Researcher: A glutamate on one of the target's helices takes hydrogen bonds from both CDR1 and CDR2 of our starting nanobody. The target is an OmpH family outer membrane protein from Flavivirga.

Target sequence: MNLQKTILSLLFFIIASSVTFAQQDVDSQINDLIKKDNVMLTENDKSLKLTEEQTLKLKEAYKKLVLFENDLPRSKKKKKEAYREAMTPILSETMAYKRSLLTSKQLAAYNAYDAR

Starting nanobody, numbered sequentially rather than by an antibody scheme: QVQLQESGGGLVQAGGSLRLSCAAAGRSVSEFSMGWFRQAPGKEREFVGTMYRILKLIYYADSVKGRFIISRDNAKNTVYLQMNSLKPEDTAVYYCAALFVDTRTGAYEQYWGQGTQVTVSS

Modelled complex:
Amino acid sequence: MNLQKTILSLLFFIIASSVTFAQQDVDSQINDLIKKDNVMLTENDKSLKLTEEQTLKLKEAYKKLVLFENDLPRSKKKKKEAYREAMTPILSETMAYKRSLLTSKQLAAYNAYDAR
Amino acid sequence: QVQLQESGGGLVQAGGSLRLSCAAAGRSVSEFSMGWFRQAPGKEREFVGTMYRILKLIYYADSVKGRFIISRDNAKNTVYLQMNSLKPEDTAVYYCAALFVDTRTGAYEQYWGQGTQVTVSS
């Protein structure tokens, strides 16, 4: 077996691992957002946790949010007001989408937590 | 600031299909999240579905999921609601709505059409 094939196989594995790490970073951020939602929803009633279906749909929106934030120019990330202005539209839509997925009881729990 | 007009309503037999249109004037439909709502006699207005502008996601109420499809034609400045497998309980006045969020203040505006009647006979 020649050295060229071995090196090429190692380079392919390294490239695949790098893509995996990038995906894990985005997935980790999405999972953290879901975890925060479940902390808020379940503070007083553990039965109000997001269902599997709600979680899958909400992760779809959070993926778009995370990728949008990651793609912002560095200049907009440096200044609090510029960042807030750039992020407000997608955050507003994400919150509206999330609220549309929640039951009345879940929404009441979320609103009570957020009002603190 | 945007005027919406629904059309395409009418009488249809159960199991049939109907396509509603929501034509916009004054501003482009691409500036808004576009939604469909309906109101049956003696009932409160009910959410049907929303096409989110920035997220580019479409969400449907459970009662219509898999039967109704929202779409948009920017060249005609029109949003559509394709309604398939219609049931008598889909009988209602259907409204389209445009939602705009001001990026500076977080305030939002709602614009509504005048509605179109859909009647599904059994």

Modeller: That is target E93, which bonds to the binder's S33 and to the backbone of its R53, I54 and L55. All structures and binding effects here come from computational prediction, with no laboratory measurement behind them.

Researcher: Binder L55 rests against target A61, K64, I90, E93 and Y97. Binder Y59 meets target Y97, S100 and L101, bonding to the S100 backbone. What is the verdict on L55Y/Y59D: tighter, looser or the same?

Modeller: Predicted far looser, with no reliable pose. Crowding at 55 or the lost ring at 59 could be responsible. The start remains the incumbent, our best design so far.

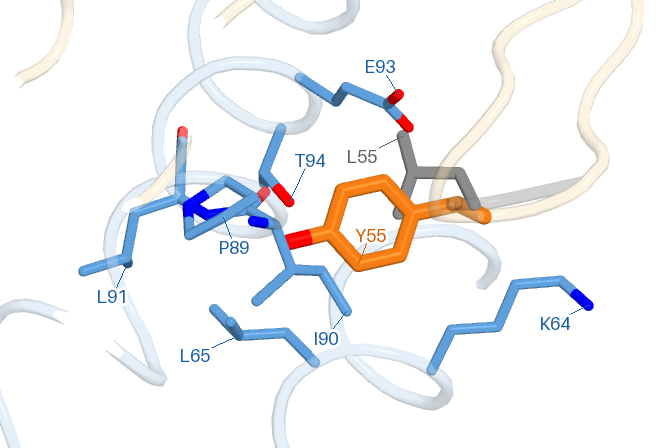
L55Y overlaid on the earlier pose near target K64, I90 and E93, with the old side chain gray, the new one orange and target residues blue. These views use one predicted model apiece and draw its polar contacts as dashes; a bond that most other predictions lack is treated as absent in the text.

Researcher: At those same contacts, is L55W/Y59R better, worse or the same?

Modeller: Far worse in the prediction, again without a dependable placement. Tryptophan may be too bulky and arginine a poor substitute for a ring, but this mutant cannot separate them.

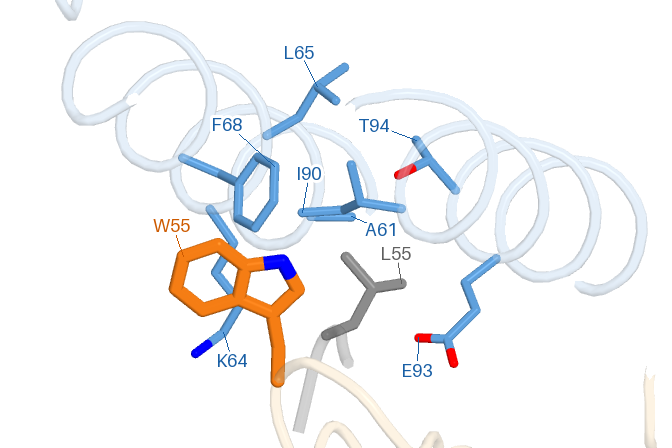
L55W overlaid on the earlier pose near target A61, K64 and I90.

Researcher: Binder R53, like L55, bonds to target E93 through its backbone. Is R53H/L55N a gain, a loss or neutral?

Modeller: A large predicted loss, with the docking uncertain. Asparagine is about leucine's size but polar, so 55 may need hydrophobicity as well as fit. The histidine could also contribute.

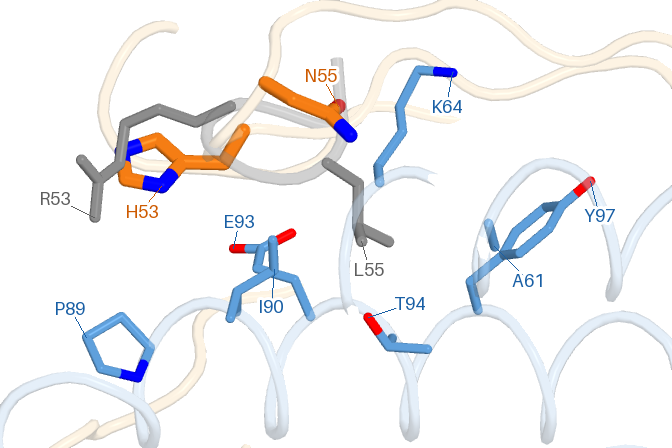
R53H/L55N with target I90, E93 and Y97.

Researcher: S33D replaces the binder serine that bonds to target E93. Tighter, looser or the same?

Modeller: Far looser, as modelled, and no convincing pose emerges. Aspartate probably puts a negative charge beside the glutamate while removing a hydrogen bond donor.

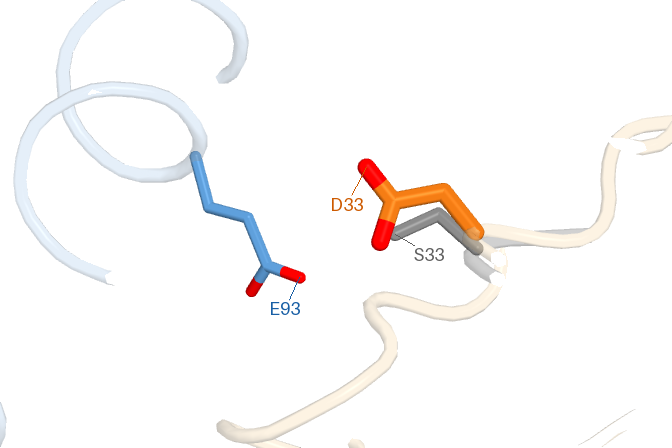
S33D overlaid on the earlier pose beside target E93.

Researcher: S33Y offers that glutamate a hydroxyl on a ring. Better, worse or the same?

Modeller: Predicted far worse, also without a settled pose. Tyrosine holds its hydroxyl much farther out and likely overshoots the spot serine reaches.

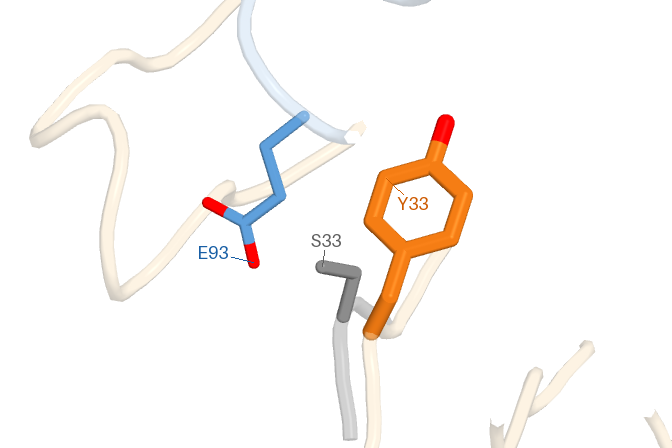
S33Y overlaid on the earlier pose beside target E93.

Researcher: R53Y/L55W puts aromatics on the binder loop whose backbone holds target E93. Gain, loss or neutral?

Modeller: A large computed loss, with no trustworthy placement. Bulk at 55 is again a suspect, though neither swap is isolated.

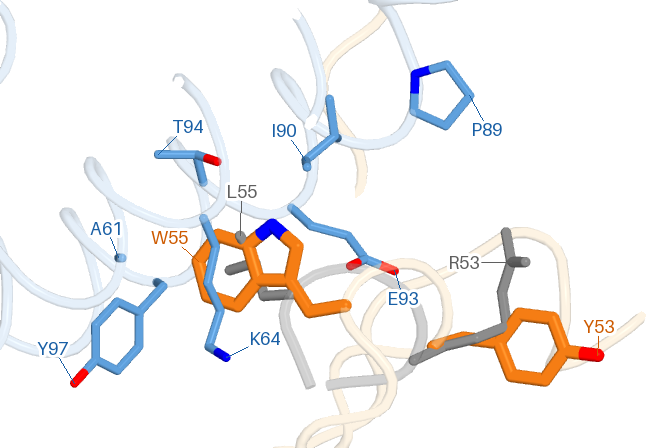
R53Y/L55W with target K64, I90 and E93.

Researcher: Binder Y52 lies against target E93, A96 and Y97. Your verdict on Y52N?

Modeller: Predicted far looser. The complex is too uncertain to read contacts from, so lost ring packing is only a possible contributor.

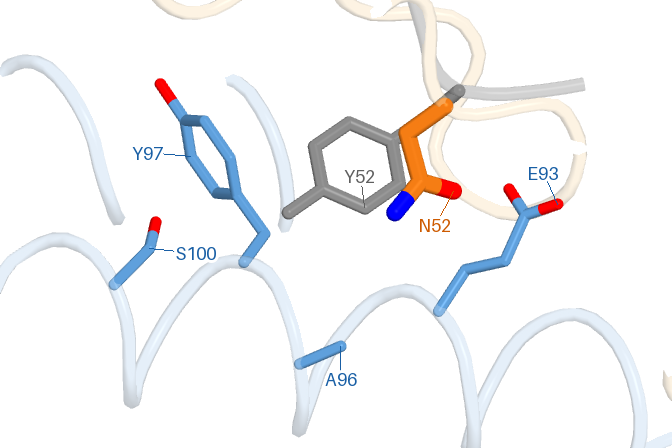
Y52N overlaid on the earlier pose near target E93, A96 and Y97.

Researcher: Y52S exchanges the same ring for serine. Better, worse or the same?

Modeller: Far better in the prediction, and it becomes the incumbent. Binder S52 only grazes target E93, binder L55 and L57 leave target A61, and L57 also leaves target E60. These contacts don't explain the gain. Perhaps a very small residue lets the loop settle in a way asparagine cannot.

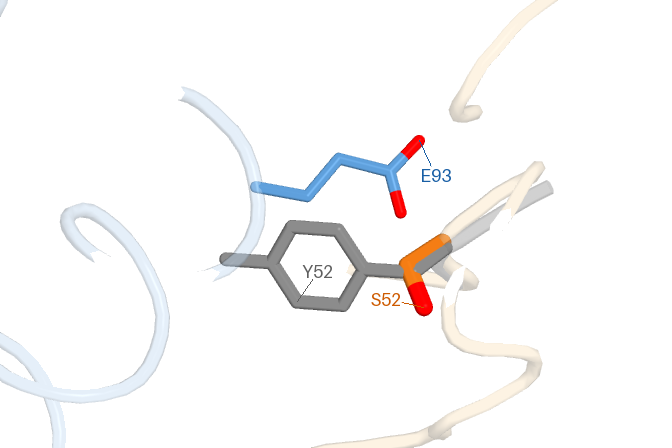
Y52S beside target E93, with the earlier binder overlaid on the mutant's pose.

Researcher: Binder I54 touches target P89, I90 and E93, while binder T103 now touches target E85 and P89. How would you label I54L/T103S?

Modeller: A predicted gain, and both swaps carry forward. Each position keeps its partners, and binder L57 picks up target A61 and K64. Leucine's different branching may suit the hydrophobic patch, but either swap could deserve the credit.

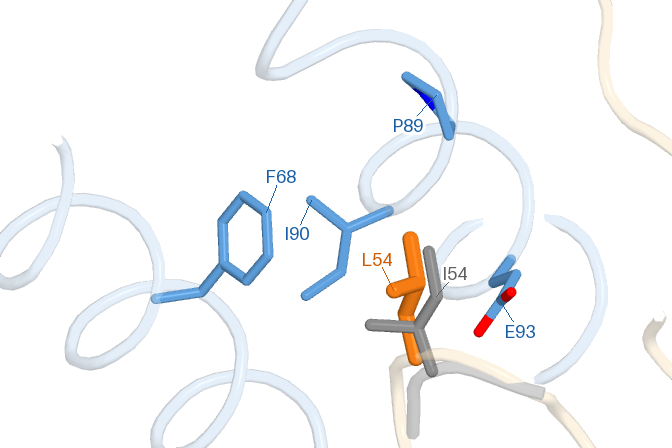
I54L with target P89, I90 and E93.

Researcher: Binder Y59 now leans on target Y97 and S100. Is Y59F tighter, looser or the same?

Modeller: Computed to be far looser. Phenylalanine touches the same residues, so the contacts leave this unexplained. The missing hydroxyl is the only chemical difference, which suggests a polar tip matters here.

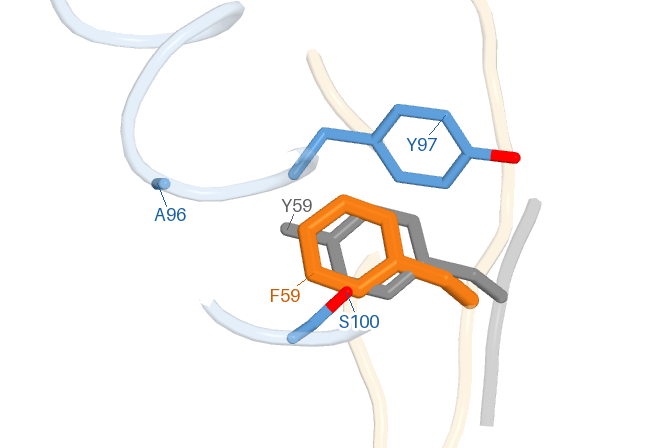
Y59F with target A96, Y97 and S100.

Researcher: L57I/Y59F also alters binder L57, which sits against target E60, A61, K64 and Y97. Better, worse or level with the incumbent?

Modeller: Predicted worse. Binder I57 lacks the contact with target K64, while binder F59 adds target A96. The drop is milder than with Y59F alone, hinting that isoleucine helps in this setting.

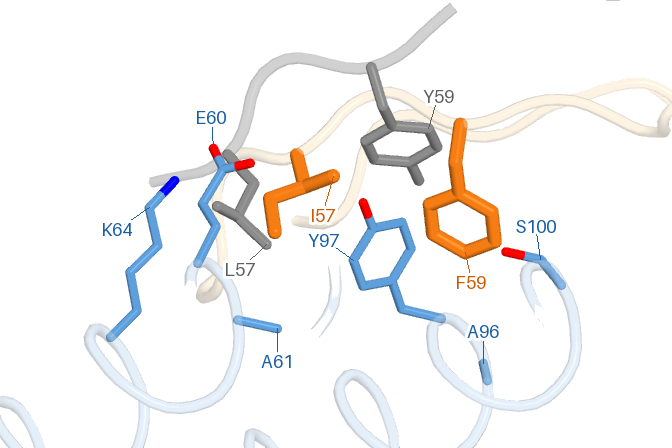
L57I/Y59F with target E60, A61, Y97 and S100.

Researcher: S52Y/L57I/Y108L repeats that swap at 57, restores the ring where binder S52 skims target E93, and replaces binder Y108, which bonds to the backbone of target S92. Gain, loss or neutral?

Modeller: A modelled gain, giving a new incumbent. Binder Y52 covers target E93, A96 and Y97 and bonds to the Y97 backbone. Binder I57 meets target E60, A61 and Y97, and binder L108 finds target L3.

Elsewhere, the binder's K56 backbone bonds to target K64, its Y59 reaches target L101 and its R104 reaches target E85, while its L55 leaves target T94. Tyrosine may fit better among its altered neighbours, but no single swap can be credited.

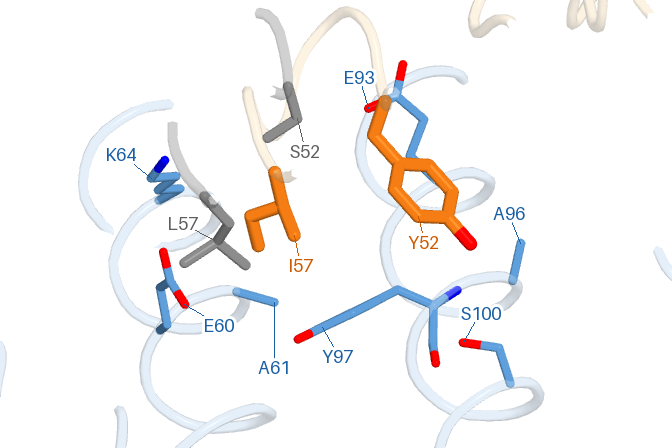
S52Y/L57I with target E60, A61, E93 and Y97.

Researcher: Binder R104 touches target E85 and makes a backbone hydrogen bond with target R84. What is the verdict on R104K?

Modeller: About the same predicted binding, so the incumbent stays. Lysine still touches target E85, though the bond to R84 disappears, as does that between binder K56 and target K64. Either long, positive side chain seems adequate.

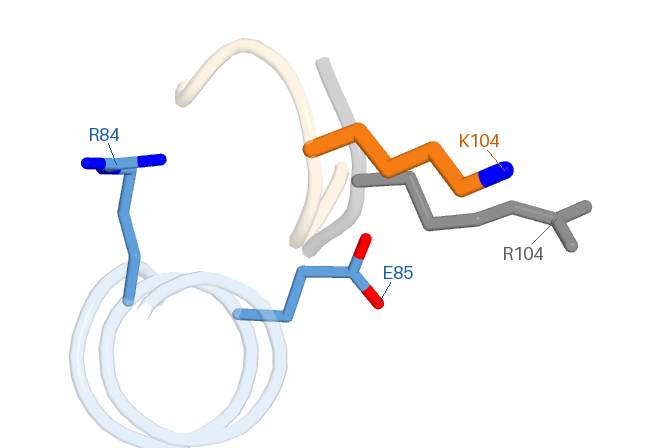
R104K with target R84 and E85.

Researcher: Binder L54 covers target P89, I90 and E93. Binder G106 brushes target L3, Q4, I7 and T88, and binder L108 rests on target L3. Is L54N/G106E/L108G better, worse or the same?

Modeller: Predicted far worse. Binder N54 adds a hydrogen bond to target E93 but loses P89, as does binder V101. Binder E106 touches target Q4 and forms a salt bridge with R84, binder I57 gains target K64, and binder G108 has no stable partner. The new polar bonds apparently fail to repay the lost hydrophobic packing, though the blame cannot be divided.

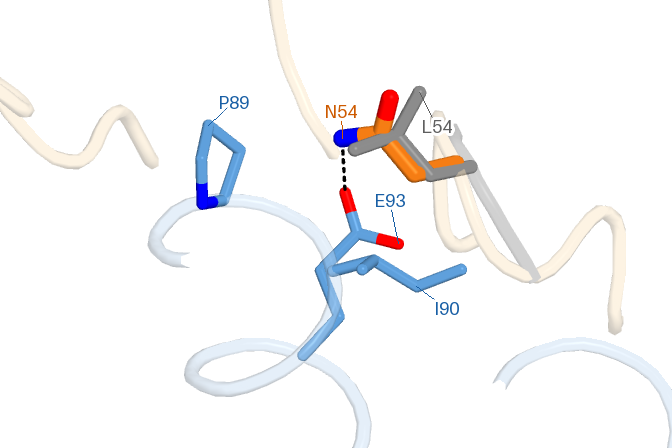
L54N with target P89, I90 and E93.

Researcher: Binder L55 now nestles among target A61, I90, E93 and Y97. Is L55Y alone a gain, a loss or neutral?

Modeller: A large predicted loss, leaving no credible pose. This mutant isolates position 55: the space between the target's helices probably fits leucine but not a long, rigid ring.

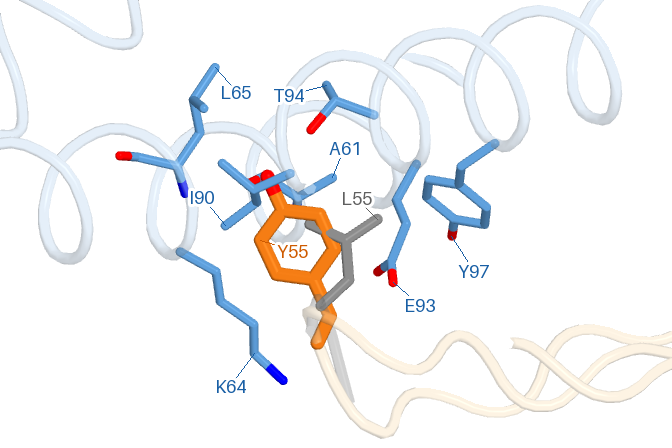
L55Y overlaid on the earlier pose near target A61, I90, E93 and Y97.

Researcher: Binder I57 contacts target E60, A61 and Y97. Is I57K tighter, looser or the same?

Modeller: Far looser, as computed. The lysine forms a salt bridge with target E60 and touches K64, but gives up A61 and Y97, and binder K56 loses its backbone bond. Nonpolar packing seems worth more here than a charge pair, especially with positive target K64 nearby.

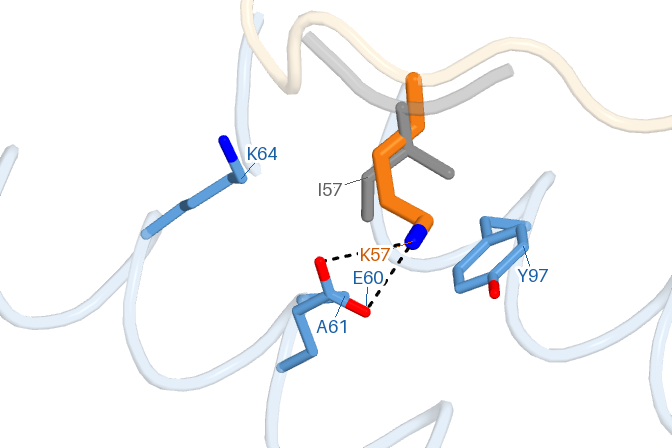
I57K with target E60, A61, K64 and Y97.

Researcher: Binder V101 sits on target P89 and S92. Is V101W better, worse or the same?

Modeller: Predicted about the same, so valine stays. Tryptophan keeps target S92 and trades P89 for E93 and A96. There appears to be room for bulk, but no net reward.

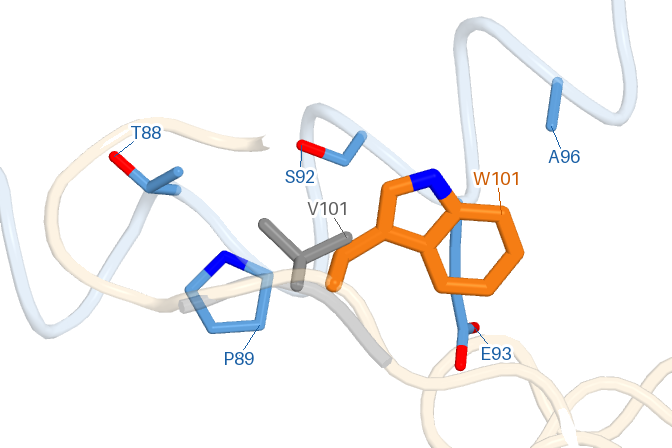
V101W with target P89, S92, E93 and A96.

Researcher: S33E/L55R/I57N changes the binder serine bonded to target E93 and both aliphatic residues against target A61 and Y97. Gain, loss or neutral?

Modeller: A large modelled loss, without a reliable arrangement. An acid facing target E93 and polar groups in place of hydrophobic packing are both plausible causes.

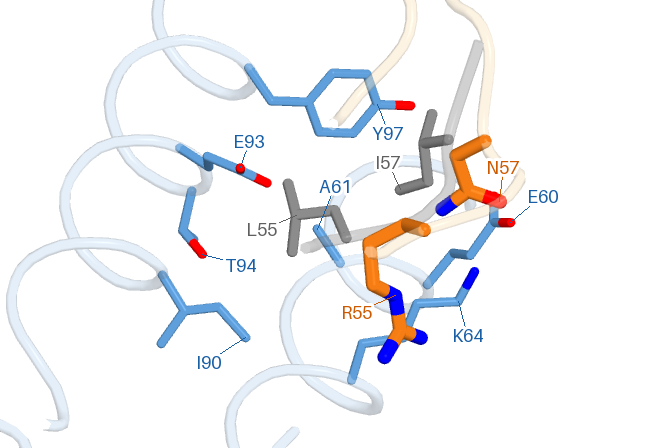
L55R/I57N overlaid on the earlier pose near target A61, K64, E93 and Y97.

Researcher: Which design comes out best overall?

Modeller: The one carrying I54L/L57I/T103S/Y108L, with tyrosine back at 52. It is predicted to bind far better than the start, and its interface is modelled with confidence.

Its sequence is: QVQLQESGGGLVQAGGSLRLSCAAAGRSVSEFSMGWFRQAPGKEREFVGTMYRLLKIIYYADSVKGRFIISRDNAKNTVYLQMNSLKPEDTAVYYCAALFVDSRTGALEQYWGQGTQVTVSS

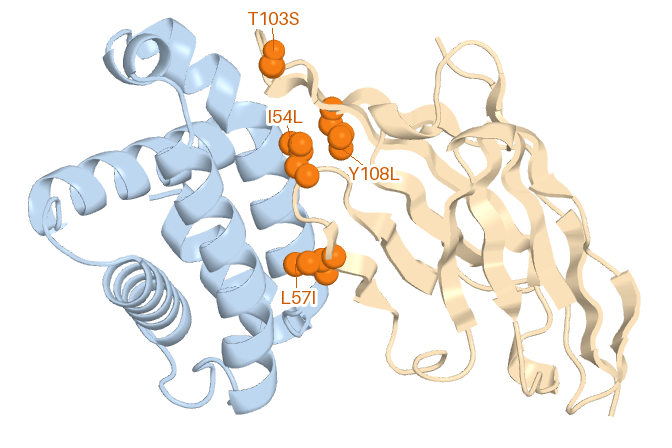
The whole final complex, with the target pale blue, the binder pale orange and side chains that differ from the start as orange spheres.

Researcher: What does this target want from a binder?

Modeller: The predictions favor a CDR2 backbone that cups target E93 at binder positions 53 to 55, assisted by a small hydrogen bond donor, serine, at 33. Around it they favor aliphatic side chains: leucine at 54 on target P89 and I90, leucine at 55 between the helices, and isoleucine at 57 on target A61 and Y97. Binder 59 does best as tyrosine, hydroxyl included. Position 52 takes serine or tyrosine, apparently depending on its neighbours, while asparagine fares badly.

Parts of the binder's CDR3 look more forgiving, accepting tryptophan at 101 and lysine at 104. Its S103 and L108 are supported only in combination with other swaps.

The predictions argue against acid or bulk at 33, aromatics at 55, and giving up hydrophobic packing for an extra salt bridge or hydrogen bond.